# Mutating a minibinder against a terminase small subunit

The target is the terminase small subunit from Mycobacteriales, or possibly one domain of it.

Target sequence: MASSDFAPDATMPVPAPDGLGSSGTALWFGIANDYELRSDELRILEDACREADLIDALADRLEHEDLLITGSQGQTVINPLVGELRQHRSVLSTLLQRLKLSGDDGDSPEERSAQMRSLANRRWKRDGA

Starting binder sequence: SLSQTEQITLLLIEYLELEMEMEGYDPEVEEILEYARRNKGSEEVAEMLKKAVEILTQPGSEDNWEKAKEYLKEWMKKQ

Modelled complex:
């Protein structure tokens, strides 16, 4: 009989944090369903998911505004949302890299690290609609 | 000092450099951004960068960076 019934329940299931939008929820389950994360890694994941939702909100606002807008003196200026969007995309990238660097728990360190390296090289998905 | 067009172009370049850091280095894109720095007073260059950033900021698409790179590269072929 193969001993294939290792099913410790300590790492599963992990519900999504309250208050995530569609992109945050998709990111949460896209990672948490495929990886066994420690509680410190889950906290980092939650922060990344909230950044994903904020990025969506900023992108949605920018879609309904011009990239270049008129300033108070009639001059053309870059919409401030461009800078906000860039800043939060940078934060998200940093958080995902931190998950990659801390991928030595839950499963075997080598297997887990390989899975996290694959994720860190992808842009997160937006909620289609 | 810098004109409005020059300031806009430099900020758009900074945004695209950040995107390249997150998505992966592409030497052809770097050359396009260097061209844009050398021509930062050009309204045509500012418009090109603006369109590339507009592609990046579209919601709901997971391949926006690849689309923006394609746009930049196609624009440069016409120069």
């Amino acid at each position: 009989m193969a001993s294939s019934d290792f099913a410790p329940d300590a790492t599963m299931p992990v519900p999504a944090p309250d208050g995530l939008g569609s992109s945050g929820t998709a990111l949460w389950f896209g990672i948490a369903n495929d990886y066994e994360l420690r509680s410190d890694e889950l906290r980092i994941l939650e922060d990344a998911c909230r950044e994903a939702d904020l990025i969506d909100a900023l992108a949605d606002r920018l879609e309904h505004e011009d990239l270049l807008i008129t300033g108070s003196q009639g001059q053309t200026v870059i919409n401030p949302l461009v800078g906000e969007l860039r800043q939060h995309r940078s934060v998200l990238s940093t958080l995902l890299q931190r998950l990659k660097l801390s991928g030595d728990d839950g499963d075997s360190p080598e297997e887990r690290s390989a899975q996290m390296r694959s994720l860190a090289n992808r842009r997160w998905k937006r909620d289609g609609a | 000092s810098l004109s409005q067009t020059e300031q806009i172009t430099l900020l758009l370049i900074e945004y695209l450099e950040l995107e390249m850091e997150m998505e992966g280095y592409d030497p052809e894109v770097e050359e396009i951004l260097e061209y844009a720095r050398r021509n930062k007073g050009s309204e045509e260059v500012a418009e090109m960068l603006k369109k590339a950033v507009e592609i990046l900021t579209q919601p709901g698409s997971e391949d926006n960076w690849e689309k923006a790179k394609e746009y930049l590269k196609e624009w440069m072929k016409k120069q």

All structures here are computed, and the effects on binding are predictions that no experiment has tested.

## 1. E23Q

E23Q, compared with the starting binder, is predicted to enhance affinity for the target. In binder helix 1, Glu23 only grazes target Arg89, and Gln23 makes no lasting contact. The binder shifts on the target, but the contacts do not explain the gain. This mutant becomes the template, the best design so far, on which further mutations are made.

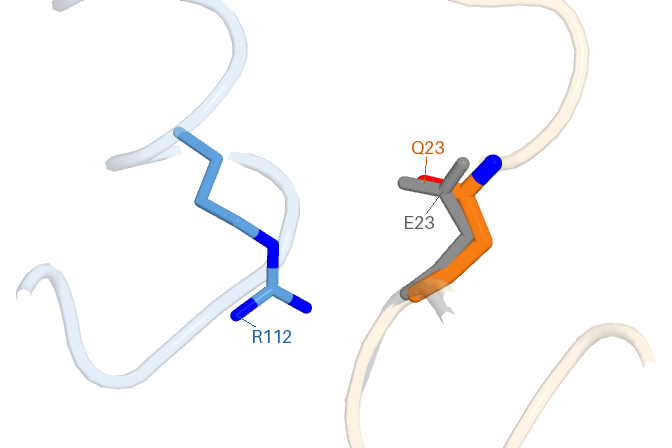
E23Q near target Arg112, with the old binder laid onto the new pose, the old side chain gray, the new one orange and the target residue blue. In every panel, a dashed line is a polar contact in that particular model; some don't hold up in repeat predictions, and the text doesn't count them.

## 2. S61L

With S61L, modeled binding rises. Ser61, in a binder loop, has no stable partner, whereas Leu61 rests against target Leu27, suggesting a useful hydrophobic contact. As the binder repositions, its Pro59 moves from target Glu63 to Asp56, and its Gly60 replaces Leu56 in a backbone hydrogen bond to target Arg89. S61L joins the template.

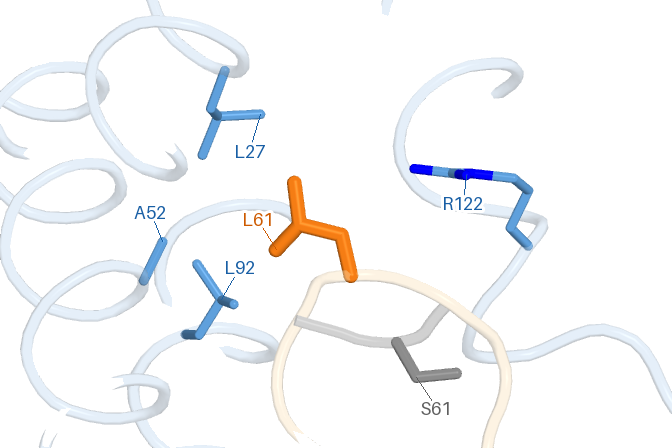
S61L, with the old binder laid onto the new pose, beside target Leu27, Ala52, Leu92 and Arg122.

## 3. Y15E

The change Y15E makes the predicted hold on the target much tighter. Tyr15, in binder helix 1, lies against target Ile78, Val82 and Arg86 and hydrogen-bonds to that arginine. Glu15 keeps the Val82 contact and forms a salt bridge with Arg86, which binder Glu19 gives up.

The pose adjusts, bringing binder Leu11, Leu18 and Met22 against target Val77, Arg86 and Ser90, respectively. A better-placed charge pair may help seat the whole helix. Y15E is carried forward.

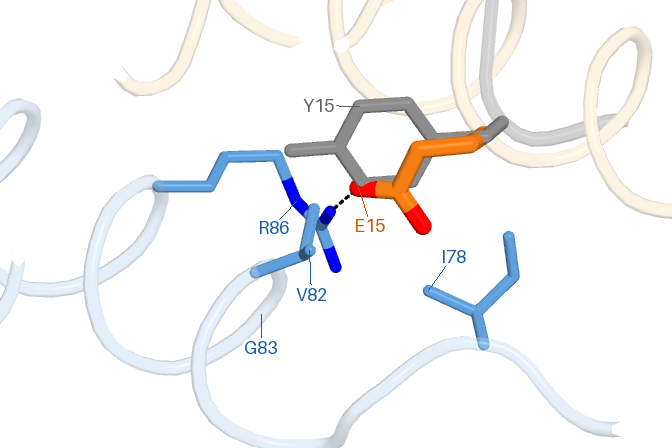
Y15E with target Ile78, Val82, Gly83 and Arg86.

## 4. L56E

L56E, compared with the template, is predicted to reduce affinity. Leu56, in binder helix 3, only brushes target Arg89, while Glu56 engages it through a salt bridge and a backbone hydrogen bond. However, the binder shifts and its Pro59 leaves target Asp56, which may outweigh the new bonds. The template keeps Leu56.

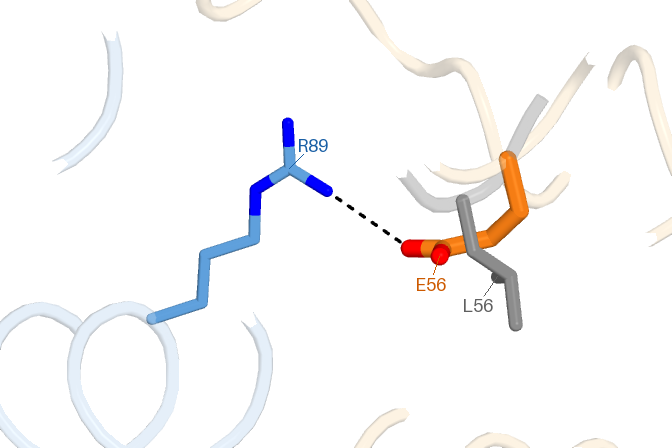
L56E with target Arg89.

## 5. T57I

With T57I, computed binding drops. Both side chains, in binder helix 3, nestle against target Leu62, Val82 and Leu85. The difference lies in the adjoining binder loop, where Pro59 trades target Asp56 for Glu63 and Gly60 loses its backbone hydrogen bond to Asp56. The bulkier isoleucine may displace this loop. Thr57 stays.

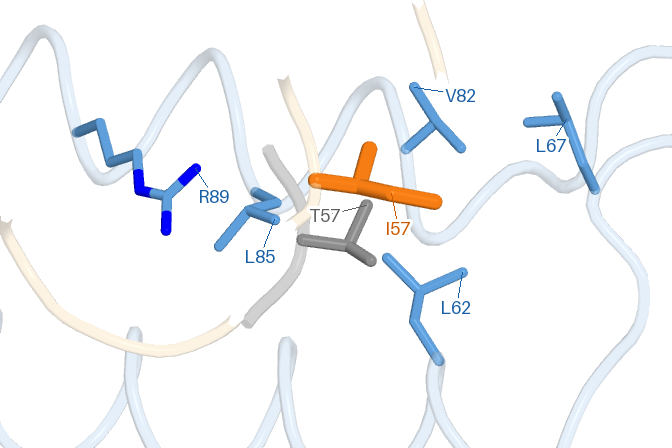
T57I with target Leu62, Leu67, Val82, Leu85 and Arg89.

## 6. L56P

The change L56P leaves the predicted hold much looser. Pro56 makes a backbone hydrogen bond to target Arg89, which leucine hardly reaches, but binder Leu11 loses target Val77 and binder Leu61 loses target Ser23. Proline lacks an amide hydrogen and may distort helix 3. The mutation is discarded.

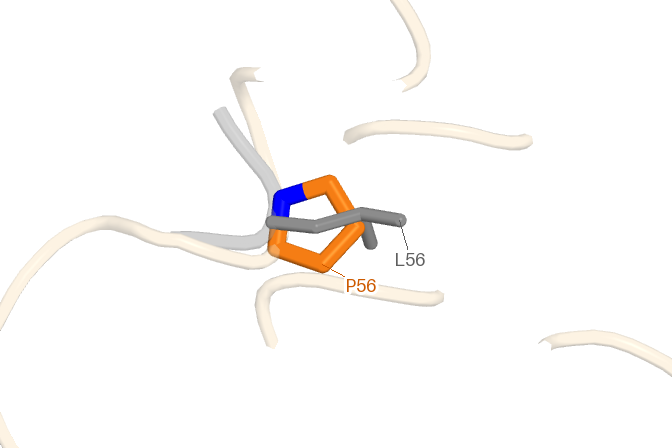
L56P, with no target residue close enough to be drawn.

## 7. K50M

Relative to the template, K50M is predicted to reduce affinity. Lys50, in binder helix 3, skims target Leu67, while Met50 packs against both Leu67 and Leu68. The pose changes, however, separating binder Val53 from target Leu67 and binder Pro59 from target Asp56 and Ala59. The local hydrophobic gain seems to cost more elsewhere, so Lys50 remains.

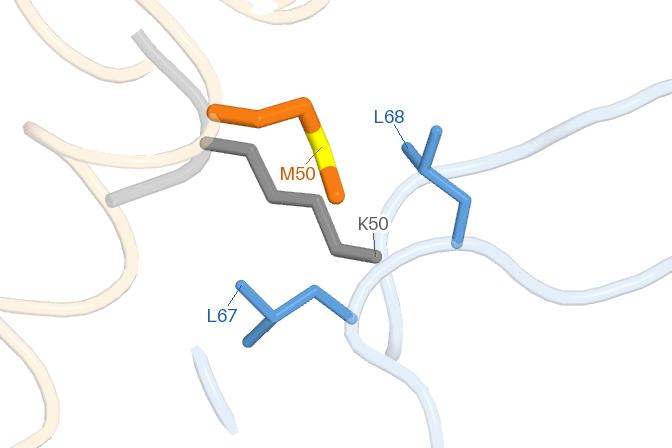
K50M with target Leu67 and Leu68.

## 8. L61F

Binding falls in the model of L61F. From the binder loop, Leu61 touches target Ser23, Ala26, Leu27 and Trp124. Phe61 reaches target Leu92 but gives up Ala26 and Trp124, suggesting that a flat ring fits this patch less well than a branched side chain. Leu61 is retained.

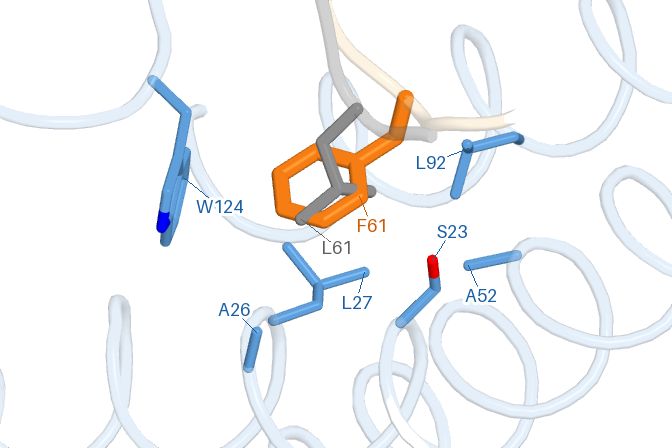
L61F with target Ser23, Ala26, Leu27, Ala52, Leu92 and Trp124.

## 9. E70D

After E70D, the predicted hold is neither tighter nor looser. Neither residue, in binder helix 4, contacts the target consistently, so shortening the acidic side chain probably matters little. The template is unchanged.

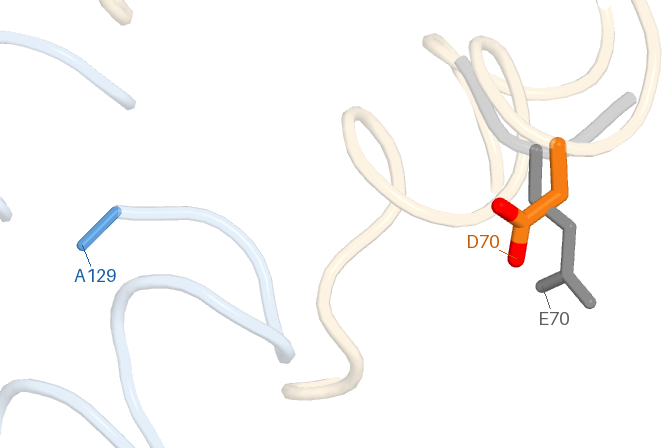
E70D with target Ala129.

## 10. E15V

E15V is predicted to reduce affinity compared with the template. In binder helix 1, Val15 keeps the contact with target Val82 and adds Ile78, but cannot reproduce glutamate's salt bridge to Arg86. Binder Thr57 also loses target Val82. Nonpolar packing appears a poor substitute for the charge pair, and Glu15 stays.

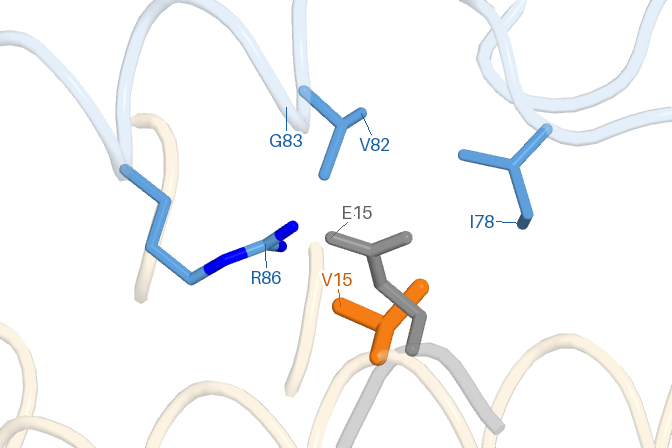
E15V with target Ile78, Val82, Gly83 and Arg86.

## 11. G60Y

With G60Y, modeled binding drops. In the binder loop, the backbone of Gly60 hydrogen-bonds to target Asp56. Tyr60 instead hydrogen-bonds to target Asp60 and Arg126 and leans on the latter. The binder moves, its Pro59 losing target Asp56 and its Leu61 losing target Ser23. Glycine may permit a loop shape that tyrosine disfavors, and it is kept.

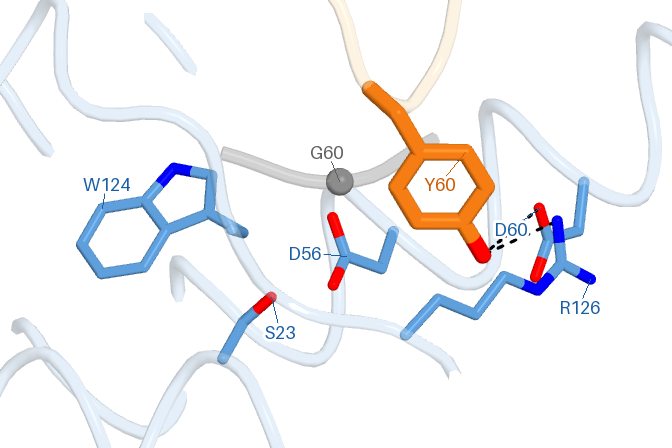
G60Y with target Ser23, Asp56, Asp60, Trp124 and Arg126.

## 12. E15L

The change E15L makes the computed hold far looser. Leu15, in binder helix 1, lies against target Ile78, Val82 and Arg86, and the salt bridge to Arg86 passes from binder Glu15 to Glu19. Binder Leu18 also loses that arginine. Together with tyrosine and valine, leucine suggests that the negative charge is most useful at position 15. The template keeps Glu15.

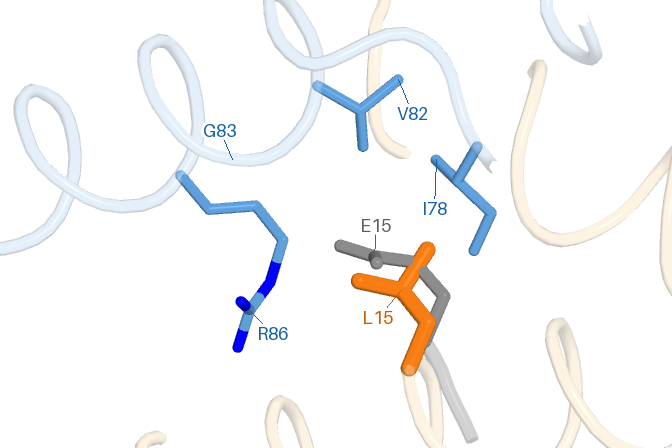
E15L with target Ile78, Val82, Gly83 and Arg86.

## 13. E70V

E70V is predicted to preserve the template's affinity. Like glutamate, valine at this site in binder helix 4 finds no steady partner on the target, so the charge seems dispensable for binding. The mutation is not adopted.

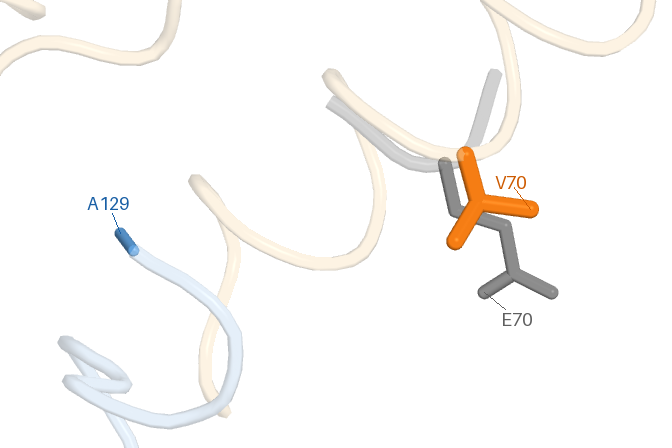
E70V with target Ala129.

## 14. N64Q

Binding declines in the model of N64Q. In binder helix 4, asparagine and glutamine both just brush target Arg89. Elsewhere, binder Thr57, Pro59 and Leu61 lose target Val82, Asp56 and Ser23, respectively. The longer amide may unsettle the preceding loop, though its own contacts do not show how. Asn64 remains.

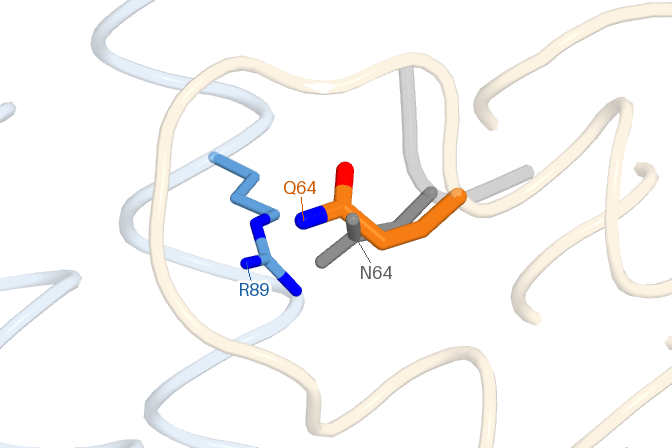
N64Q with target Arg89.

## 15. E54W

After E54W, the expected hold is about the same. Trp54, in binder helix 3, grazes target Leu67 just as Glu54 does, so the large ring probably buries little target surface. Binder Lys50 gains contact with target Leu68 without evident benefit. The template keeps Glu54.

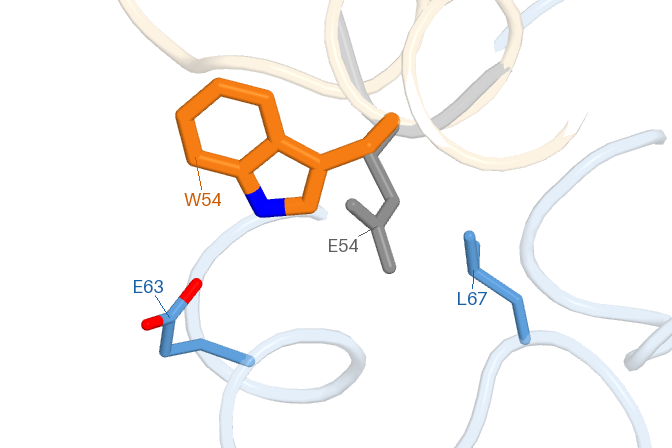
E54W with target Glu63 and Leu67.

## 16. E54S

E54S, compared with the template, is predicted to preserve affinity. Serine gives up glutamate's faint contact with target Leu67. Since large and small side chains fare alike, this binder position probably lies at the rim of the interface. The template stands.

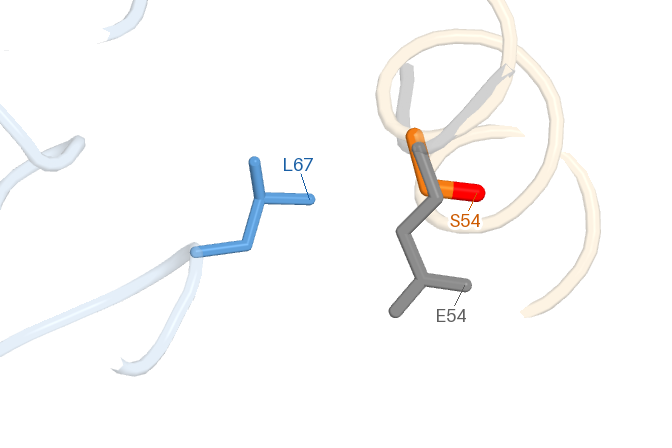
E54S with target Leu67.

## 17. L11F

With L11F, modeled binding drops sharply. Leu11, in binder helix 1, sits against the target strand residues Thr76, Val77 and Ile78, whereas Phe11 scarcely reaches Thr76. The ring apparently cannot settle against the strand, and new contacts from binder Gln4 and Ile8 to target Thr76 do not compensate. Leu11 is retained.

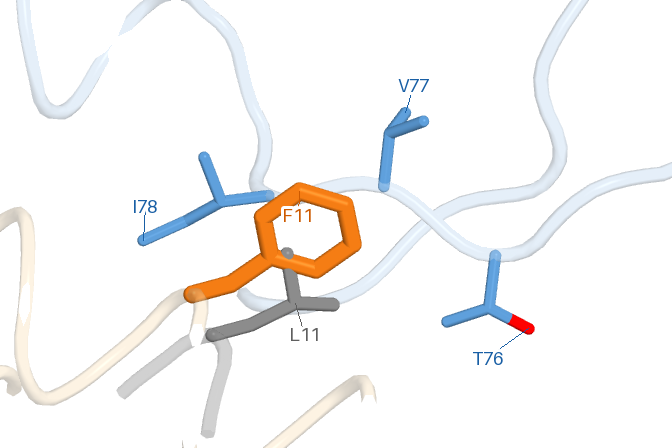
L11F with target Thr76, Val77 and Ile78.

## 18. E62A

The change E62A loosens the predicted hold. Glu62, in the binder loop, has no persistent target contact, and Ala62 only skims target Arg123. Neighboring Leu61 loses target Ser23, hinting at an altered loop, but the contacts offer no clear explanation. Glu62 stays.

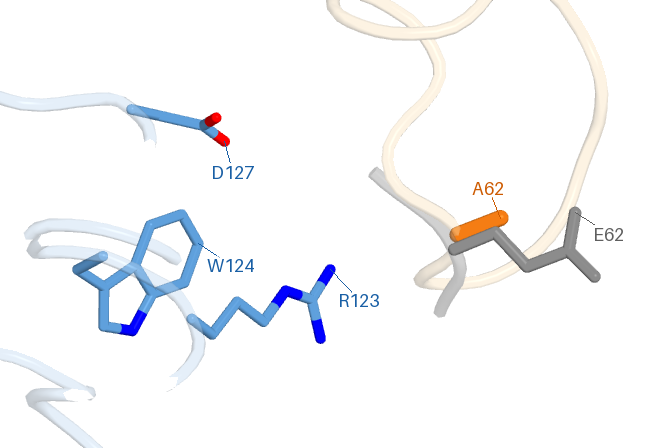
E62A with target Arg123, Trp124 and Asp127.

## The best design and what the predictions favor

The best design is mutant 3, which combines E23Q, S61L and Y15E. It is predicted to bind far better than the starting binder, and its interface is modeled with confidence.

Final binder sequence: SLSQTEQITLLLIEELELEMEMQGYDPEVEEILEYARRNKGSEEVAEMLKKAVEILTQPGLEDNWEKAKEYLKEWMKKQ

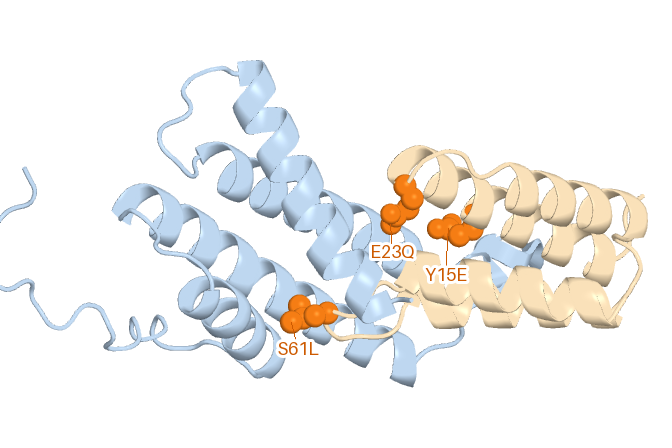
The final complex, with the target pale blue, the binder pale orange and the side chains that differ from the start as orange spheres.

In binder helix 1, the predictions favor leucine at position 11 against the target strand from Thr76 to Ile78, and glutamate at 15 paired with target Arg86. Binder Ile8, Leu18 and Met22 add nonpolar packing, and glutamine is preferred to glutamate at 23 for unclear reasons.

In helix 3, binder Val53 meets target Leu67, and the compact Thr57 suits target Leu62, Val82 and Leu85. The favored loop has binder Gln58 bonding through its backbone to target Arg89, Pro59 and Gly60 against target Asp56, and leucine at 61 on the target patch around Leu27 and Trp124. Binder positions 54 and 70 tolerate the substitutions tried.

The predictions argue against uncharged replacements for binder Glu15, phenylalanine at 11 or 61, proline or glutamate at 56, alanine at 62, and extra bulk at 57, 60 or 64. They also disfavor new contacts, such as those of Met50, that come at the expense of the loop's fit against the target.